Mutating a nanobody against a nuclear transport factor 2 family protein

The target was a nuclear transport factor 2 family protein from Streptosporangiaceae.

Target sequence: METLLPVTTQNMTHDNKNIVQQALTALVATGDVNALAPLLSEDFLHHRPDTTSQTKPEWLAAVGAALAPLTGMQVEIQHVLADGEHVVMHSRRRLPDAGPEITVIDIWRLNDGLIAEAWEIIEPVSQAAANLTWWEIR

Starting nanobody, numbered sequentially rather than by an antibody scheme: QVQLVETGGGLVQPGGSLRLSCTASGFTISNQPMTWYRQAPGKQRELVAVIDDDDDYTNYTDSVRGRFTISRDNTKNMVYLQMNSLKPEDTAVYYCNVLLSMSWGQGTQVTVSS

This is the structural model for those sequences.
């Protein structure tokens, strides 16, 4: 008789979701990028919506600079999805002080339990209607 | 208006139990991860527990694992934290929040004292 406990894709997807969630909750709880840094791989790369990229130290500096102006930001998560190495977070955010609303897609790729790459798409809600005709040349 | 209100804190003896509640209004909790944090005097706020959006997957900081249980009731739009075997080190203001949100309610005070 041989009964093996199966390793399923669901276990890996919960592990990857959990790593991303722990990284984000640690950052928000402490207000300190040092809580985030150990969860990123050393060759981490953040791909920006303007087609540029930031290395780990560059991105950590950008996150650190953003924390104070984002104090009071409200977030509603629409979806958190995971498949294979990737985690996708779809959120609606309202910036502080009656600021504008934005829709954000964050995509994270994990490798060996560390966050190795990220992509971010940001759309201000106030501009979203103009983008509904994206096929028109401006 | 989006709001989270924490209740259920109080004074309790070591070894006692409390159940915290978090009532959400202006949005639904059913499709998103929810989190409990705590902040003790003079310390940084820390994660306590997370409940996932889609099958009751939960996780806890090591110091509370096995003693605290996060749960939710989607029909009442509420999140709970059952706290058992309380220790003086659990004394803090407890907050619930949405993942990544930096907008905090007033929290609820838990004091564990002999």
């Amino acid at each position: 008789m041989e009964t093996l406990l199966p390793v399923t894709t669901q276990n890996m997807t919960h592990d990857n979701k959990n790593i991303v969630q722990q990284a984000l909750t640690a950052l928000v709880a402490t207000g300190d990028v040092n809580a985030l840094a150990p969860l990123l791989s050393e060759d981490f790369l953040h791909h920006r919506p303007d087609t540029t990229s930031q290395t780990k130290p560059e991105w950590l500096a950008a996150v650190g600079a953003a924390l104070a102006p984002l104090t009071g930001m409200q977030v509603e998560i629409q979806h958190v999805l995971a498949d294979g190495e990737h985690v996708v977070m779809h959120s609606r955010r309202r910036l502080p002080d009656a600021g504008p609303e934005i829709t954000v897609i964050d995509i994270w790729r994990l490798n060996d339990g560390l966050i190795a790459e990220a992509w971010e798409i940001i759309e201000p809600v106030s501009q979203a209607a103009a983008n509904l005709t994206w096929w028109e040349i401006r | 208006q989006v709001q989270l209100v924490e209740t259920g804190g109080g004074l309790v003896q070591p070894g006692g139990s409390l159940r915290l509640s978090c009532t959400a209004s202006g949005f639904t909790i059913s499709n998103q991860p929810m989190t409990w944090y705590r902040q003790a005097p003079g310390k940084q706020r820390e994660l306590v527990a997370v409940i996932d959006d889609d099958d009751d997957y939960t996780n806890y900081t090591d110091s509370v694992r096995g003693r605290f249980t996060i749960s939710r009731d989607n029909t009442k739009n509420m999140v709970y934290l059952q706290m058992n075997s309380l220790k003086p080190e659990d004394t803090a203001v407890y907050y619930c929040n949405v993942l990544l949100s930096m907008s905090w309610g007033q929290g609820t005070q838990v004091t564990v004292s002999s």

All structures and changes in binding described here were predicted by computation, and none was measured.

Step 1. D53E and Y57F in CDR2, together with V98F in CDR3, were predicted to destabilize the complex. E53 kept the salt bridge to target K17, but F57, lacking the tyrosine hydroxyl, touched target H14 and no longer N18. F98 only grazed target V75, against which the smaller valine had rested. A poorly fitting ring was a plausible cause, though the three mutations were not separated. The starting design remained the parent.

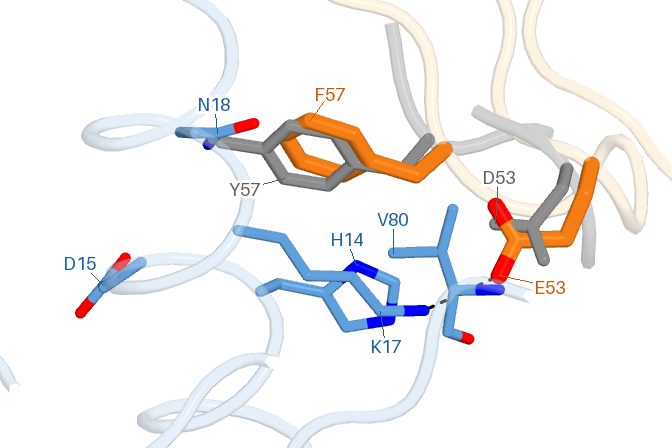
Y57F and D53E near target H14, K17 and N18, with old side chains in gray, new ones in orange and target residues in blue. Throughout, dashed lines are the polar contacts of just the one model drawn; the discussion ignores those that don't recur across predictions.

Step 2. Pairing D52E in CDR2 with S103Y in CDR3 left the predicted stability about the same. E52 retained the hydrogen bond to target H14 but lost the one to Q21. Y103 gave up contact with target G72 while keeping Q74 and the backbone hydrogen bond to M73, an interaction that uses no side-chain atoms. The pair was not adopted.

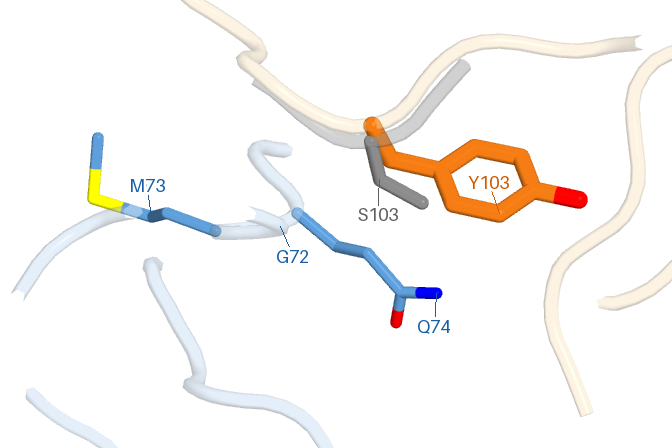
S103Y beside target G72, M73 and Q74.

Step 3. S103L alone made no appreciable difference to predicted stability, and the parent was retained. Like tyrosine, leucine lay against target Q74, lost G72 and preserved the main-chain bond to M73. In this parent, the position seemed to contribute mainly through its backbone, with little to gain from a more hydrophobic side chain.

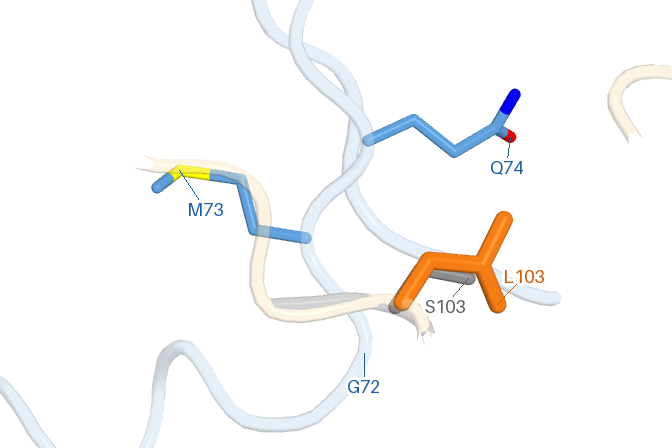
S103L beside target G72, M73 and Q74.

Step 4. The combination of Q32V in CDR1 with S101Q and S103N in CDR3 was predicted to destabilize the complex severely and was discarded. The nanobody could not be placed reliably, so there were no new contacts to interpret. In the parent, Q32 had lain against target E76 and I77 and hydrogen-bonded to the I77 backbone, while S101 and S103 had bonded to the backbone of target M73. Valine has no side-chain amide to replace glutamine's, which may have been part of the cost.

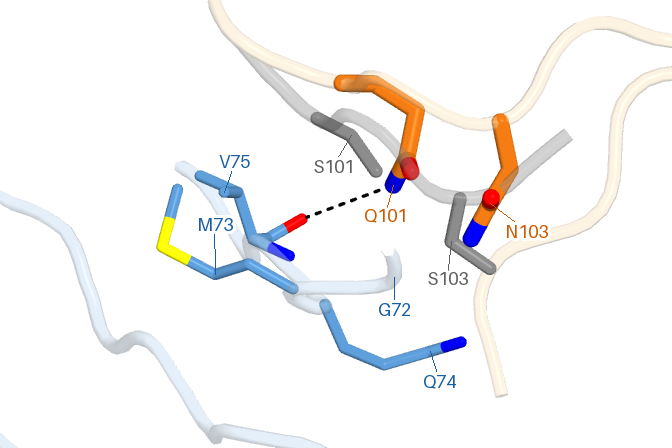
S101Q and S103N with target G72, M73, Q74 and V75.

Step 5. With L99S in CDR3, the prediction was a less stable complex. Leucine had rested on Q21 and L24 of a target helix, whereas serine made only a hydrogen bond to Q21, and binder D52 lost its own bond to that residue. A small polar group apparently could not repay the loss of nonpolar contact, and leucine stayed.

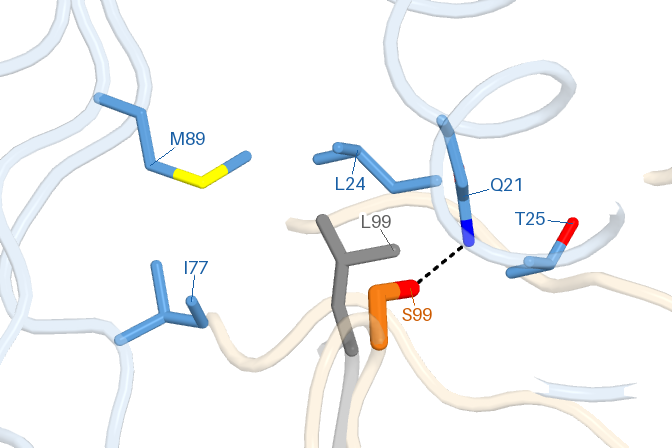
L99S among target Q21, L24, T25, I77 and M89.

Step 6. F27Q in CDR1 was predicted to be roughly neutral. Glutamine made fuller contact with target E76 than phenylalanine had, and binder V2 gained a backbone hydrogen bond to target Q74. Losses elsewhere, including binder P33 on target V80 and binder V98 on target V75, may have offset these gains. The parent was unchanged.

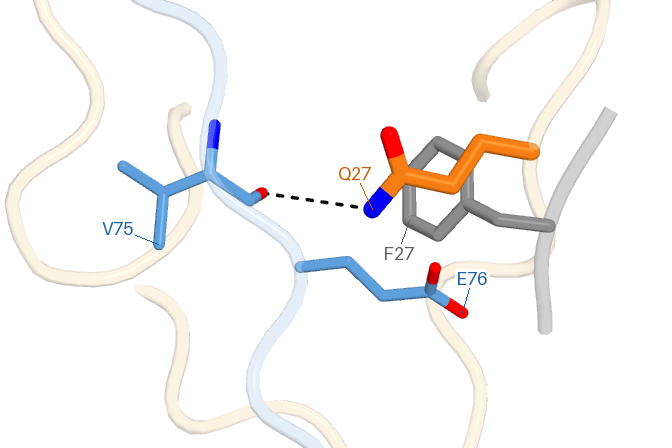
F27Q next to target V75 and E76.

Step 7. Two CDR2 mutations, D52E and Y57K, were predicted to stabilize the complex. D52 had hydrogen-bonded to target H14 and Q21; the longer glutamate kept Q21 and formed a salt bridge with K17. K57 merely brushed target H14, where tyrosine had covered H14 and N18. The new ion pair was an attractive explanation, but D52E had produced neither that bridge nor a gain in step 2, so the credit belonged to the pair. Both mutations entered the new parent.

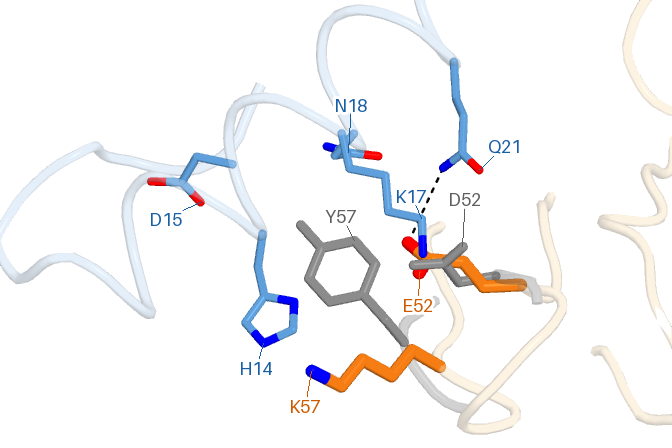
D52E and Y57K with target H14, K17, N18 and Q21.

Step 8. Q32Y, K57Y and S101G together caused a large predicted destabilization and were rejected. No dependable binding arrangement emerged. The mutations removed the side chains through which Q32 and S101 had bonded to the backbones of target I77 and M73, respectively, and restored the original tyrosine at 57. As in step 4, the loss of Q32 was a suspect, but it was not tested alone.

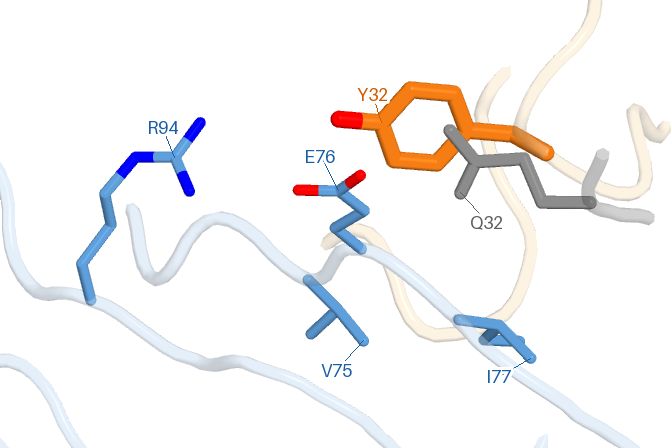
Q32Y near target V75, E76, I77 and R94.

Step 9. L99G was predicted to destabilize the complex strongly. In this parent, leucine had spanned target Q21 and T25 on the helix and I77 on a strand; glycine only skimmed V75 and I77. Neighboring binder L100 picked up target V28 and M89, but that apparently did not make up for the space left empty between helix and strand. L99 was retained.

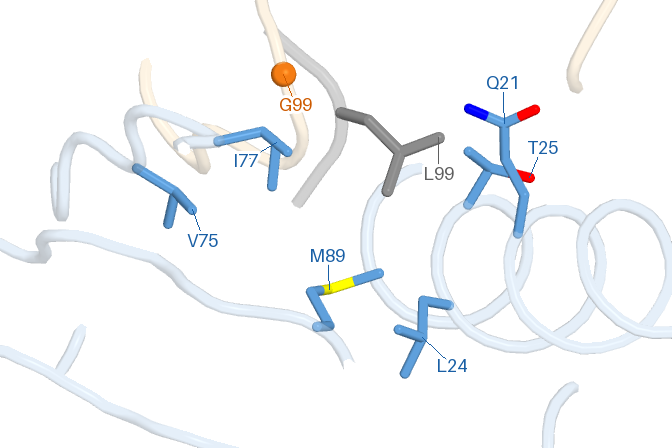
L99G amid target Q21, L24, T25, V75, I77 and M89.

Step 10. The CDR3 mutation V98I was predicted to destabilize the complex and was not kept. Isoleucine touched the same target residues as valine, V75 and I77, so the local contacts did not explain the result. The only loss was the hydrogen bond from binder E52 to target Q21, perhaps a sign that the extra carbon shifted the fit.

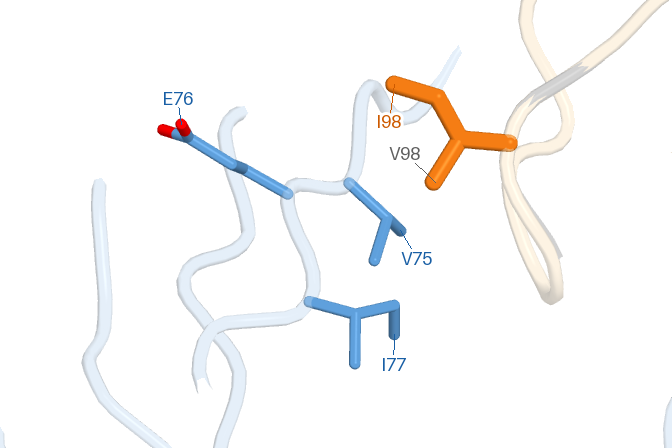
V98I against target V75, E76 and I77.

Step 11. For K57S in CDR2 with M102W in CDR3, the predicted destabilization was large. S57 lost lysine's already marginal contact with target H14. W102 kept methionine's contacts with target V28, L70 and M73 and added L67, but of the backbone hydrogen bonds to G72 and M73, only the latter survived. The bulky indole may have pried the main chains apart, although K57S could also have contributed. Neither was carried forward.

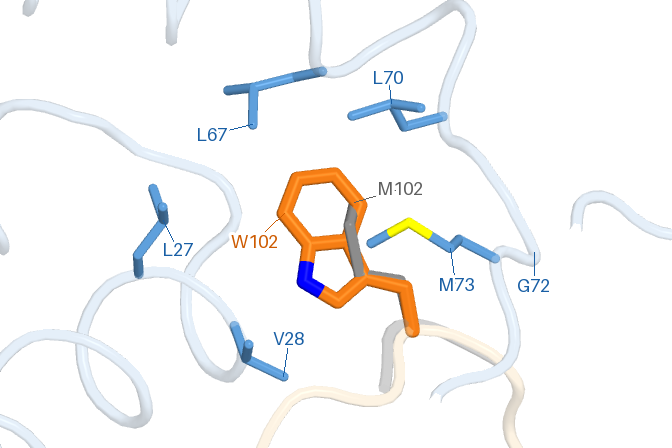
M102W among target V28, L67, L70, G72 and M73.

Step 12. K57Y, L99G and S101R were jointly predicted to destabilize the complex severely, leaving the parent in place. The modelled arrangement was too uncertain to yield contacts. Removing the leucine that met target Q21, T25 and I77 had been very costly by itself in step 9 and could have sufficed here, so little could be inferred about the other two mutations.

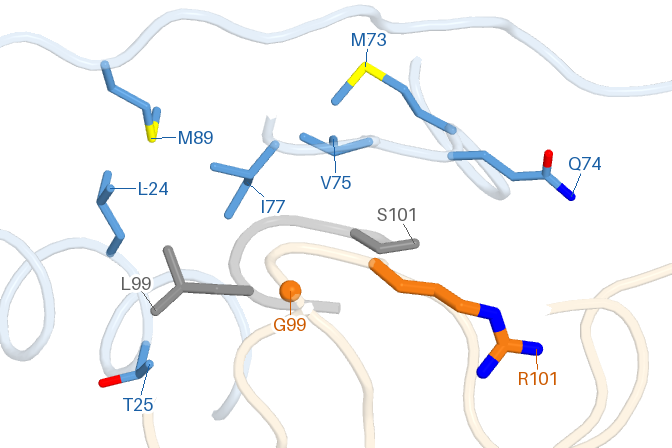
L99G and S101R with target L24, T25, M73, V75 and I77.

Step 13. P33W in CDR1 was predicted to stabilize the complex. Proline had touched target I77 and V80; tryptophan gave up I77, kept V80 and extended to K17 and Q21 on the helix. Binder V50 also came against target Q21, while binder E52 lost its bond there and binder V98 lost its strand contacts. The broad ring probably suited the aliphatic stretches of the lysine and glutamine side chains. As the only mutation, P33W accounted for the gain, and it joined the parent.

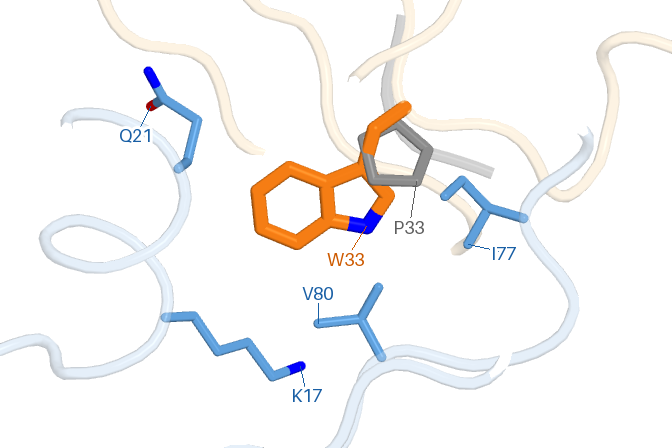
P33W with target K17, Q21, I77 and V80.

Step 14. F27L, D53G and S101G, one in each CDR, were together predicted to stabilize the complex. L27 reached target E76, where F27 had made no lasting contact, and position 53 had no consistent partner before or after. G101 lost serine's hydrogen bond and close contact with target V75. Meanwhile, binder D54 gained a salt bridge to target K17, and binder V98 and L100 settled onto target V75 and L24, respectively. The glycines may have let both loops seat their neighbors better, but no mutation was isolated. All three were carried forward.

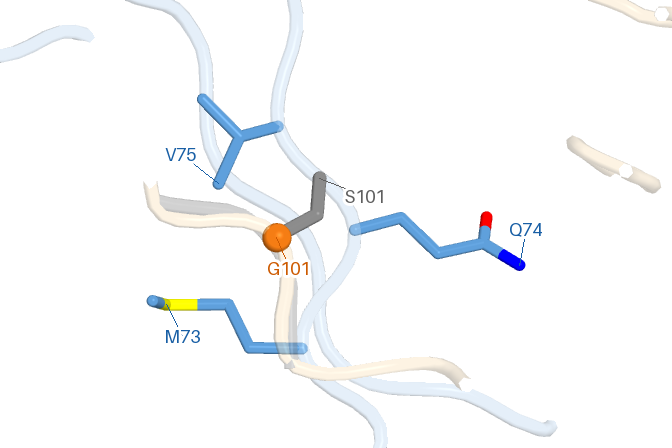
S101G beside target M73, Q74 and V75.

Step 15. L99F brought a large predicted destabilization and was dropped. Leucine now sat only loosely against the target, whereas phenylalanine pressed on target Q21, L24, T25, I77 and M89. However, the hydrogen bonds from binder V2 to target Q74 and from binder N59 to target N18 disappeared. The ring may have overfilled the site and displaced the rest of the nanobody, so that more local contact meant a poorer overall fit.

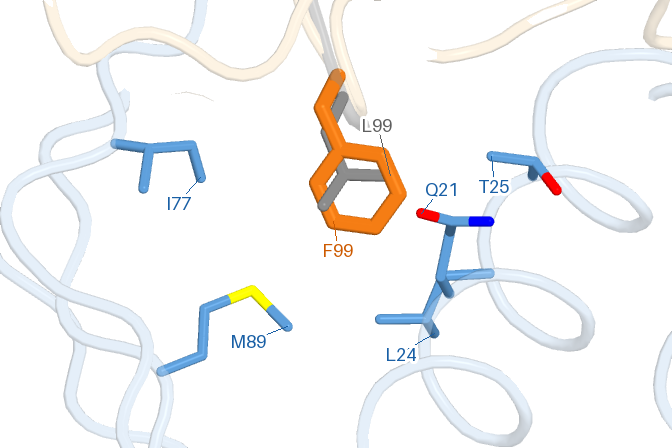
L99F among target Q21, L24, T25, I77 and M89.

Step 16. S103Y, this time alone, was predicted to destabilize the complex greatly, and serine was kept. S103 had touched target G72 and paired with the M73 backbone, but the variant gave no trustworthy model of the complex. The contacts therefore could not explain why tyrosine had been tolerated in step 2. Intervening mutations, perhaps nearby S101G, may have changed what the loop could accommodate.

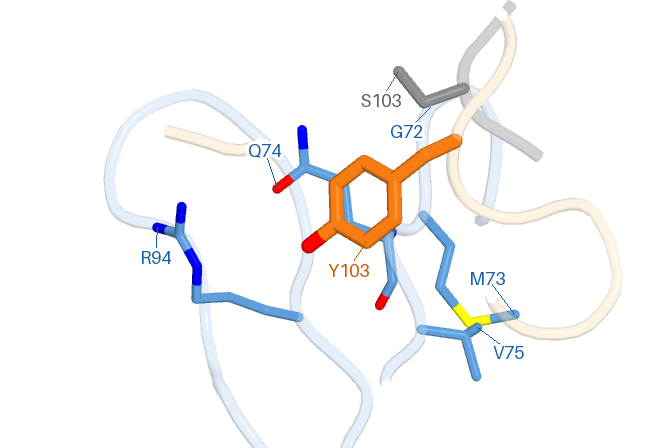
S103Y laid onto the parent's pose, with target G72, M73, Q74, V75 and R94.

Step 17. V50A and N59R, both in CDR2, were predicted to destabilize the complex. Alanine scarcely reached target Q21, which valine had contacted. R59 kept the hydrogen bond to target N18 and lay against it, but lost asparagine's contact with target M12; binder L47 also left target T25. Thinner coverage of the helix was a possible cause, without singling out either mutation, and the parent stood.

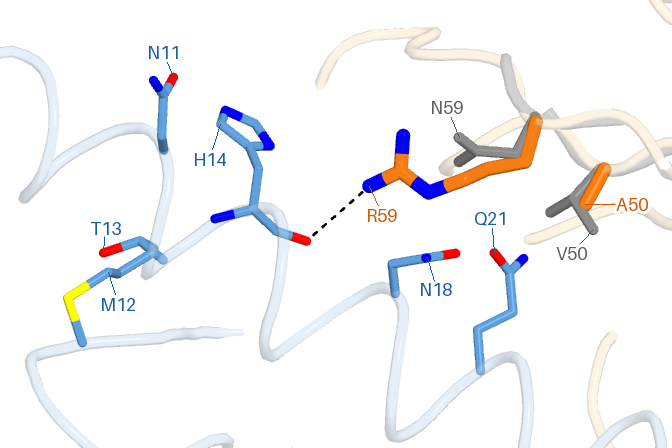
N59R and V50A near target M12, H14, N18 and Q21.

The best design was the one from step 14, carrying F27L, P33W, D52E, D53G, Y57K and S101G. Its complex was predicted to be far more stable than the starting one, and its interface was modelled with confidence.

Final sequence: QVQLVETGGGLVQPGGSLRLSCTASGLTISNQWMTWYRQAPGKQRELVAVIEGDDDKTNYTDSVRGRFTISRDNTKNMVYLQMNSLKPEDTAVYYCNVLLGMSWGQGTQVTVSS

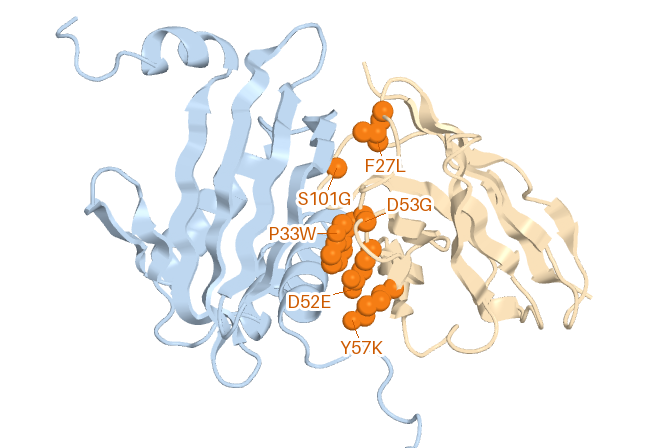
The whole final complex, with the target in pale blue, the nanobody in pale orange and side chains that differ from the start as orange spheres.

Overall, the predictions favored a binder that held both the target strand from G72 to I77 and the helix from K17 to T30. On the strand, binder M102 and S103 supplied backbone hydrogen bonds, with the flexible methionine lying on target L70 and M73. Binder V98 and L100 gave aliphatic cover to target V75, and binder Q32 offered an amide to the target I77 backbone.

On the helix, the best-supported preference was tryptophan over proline at binder position 33, bridging target K17 and Q21 to V80. Every parent also offered target K17 an acidic CDR2 side chain. In the end this was D54, while E52 lay near the like charge of target D15, leaving its own value uncertain. Binder V50 and N59 met target Q21 and N18, and the untested framework residues Y37, Q44, R45, L47 and W104 covered the helix's far end. Leucine at 27, lysine at 57 and glycine at 53 and 101 were favored only as parts of combinations.

The predictions argued against resizing the binder's central aliphatic residues: leucine at 99 outperformed glycine, serine and phenylalanine, and valine at 98 outperformed even isoleucine. Replacing Q32 or M102 was disfavored too, though only ever alongside other mutations. Tyrosine at 103 was tolerated in one background and strongly disfavored in another, so a seemingly neutral mutation needed checking again whenever the parent changed.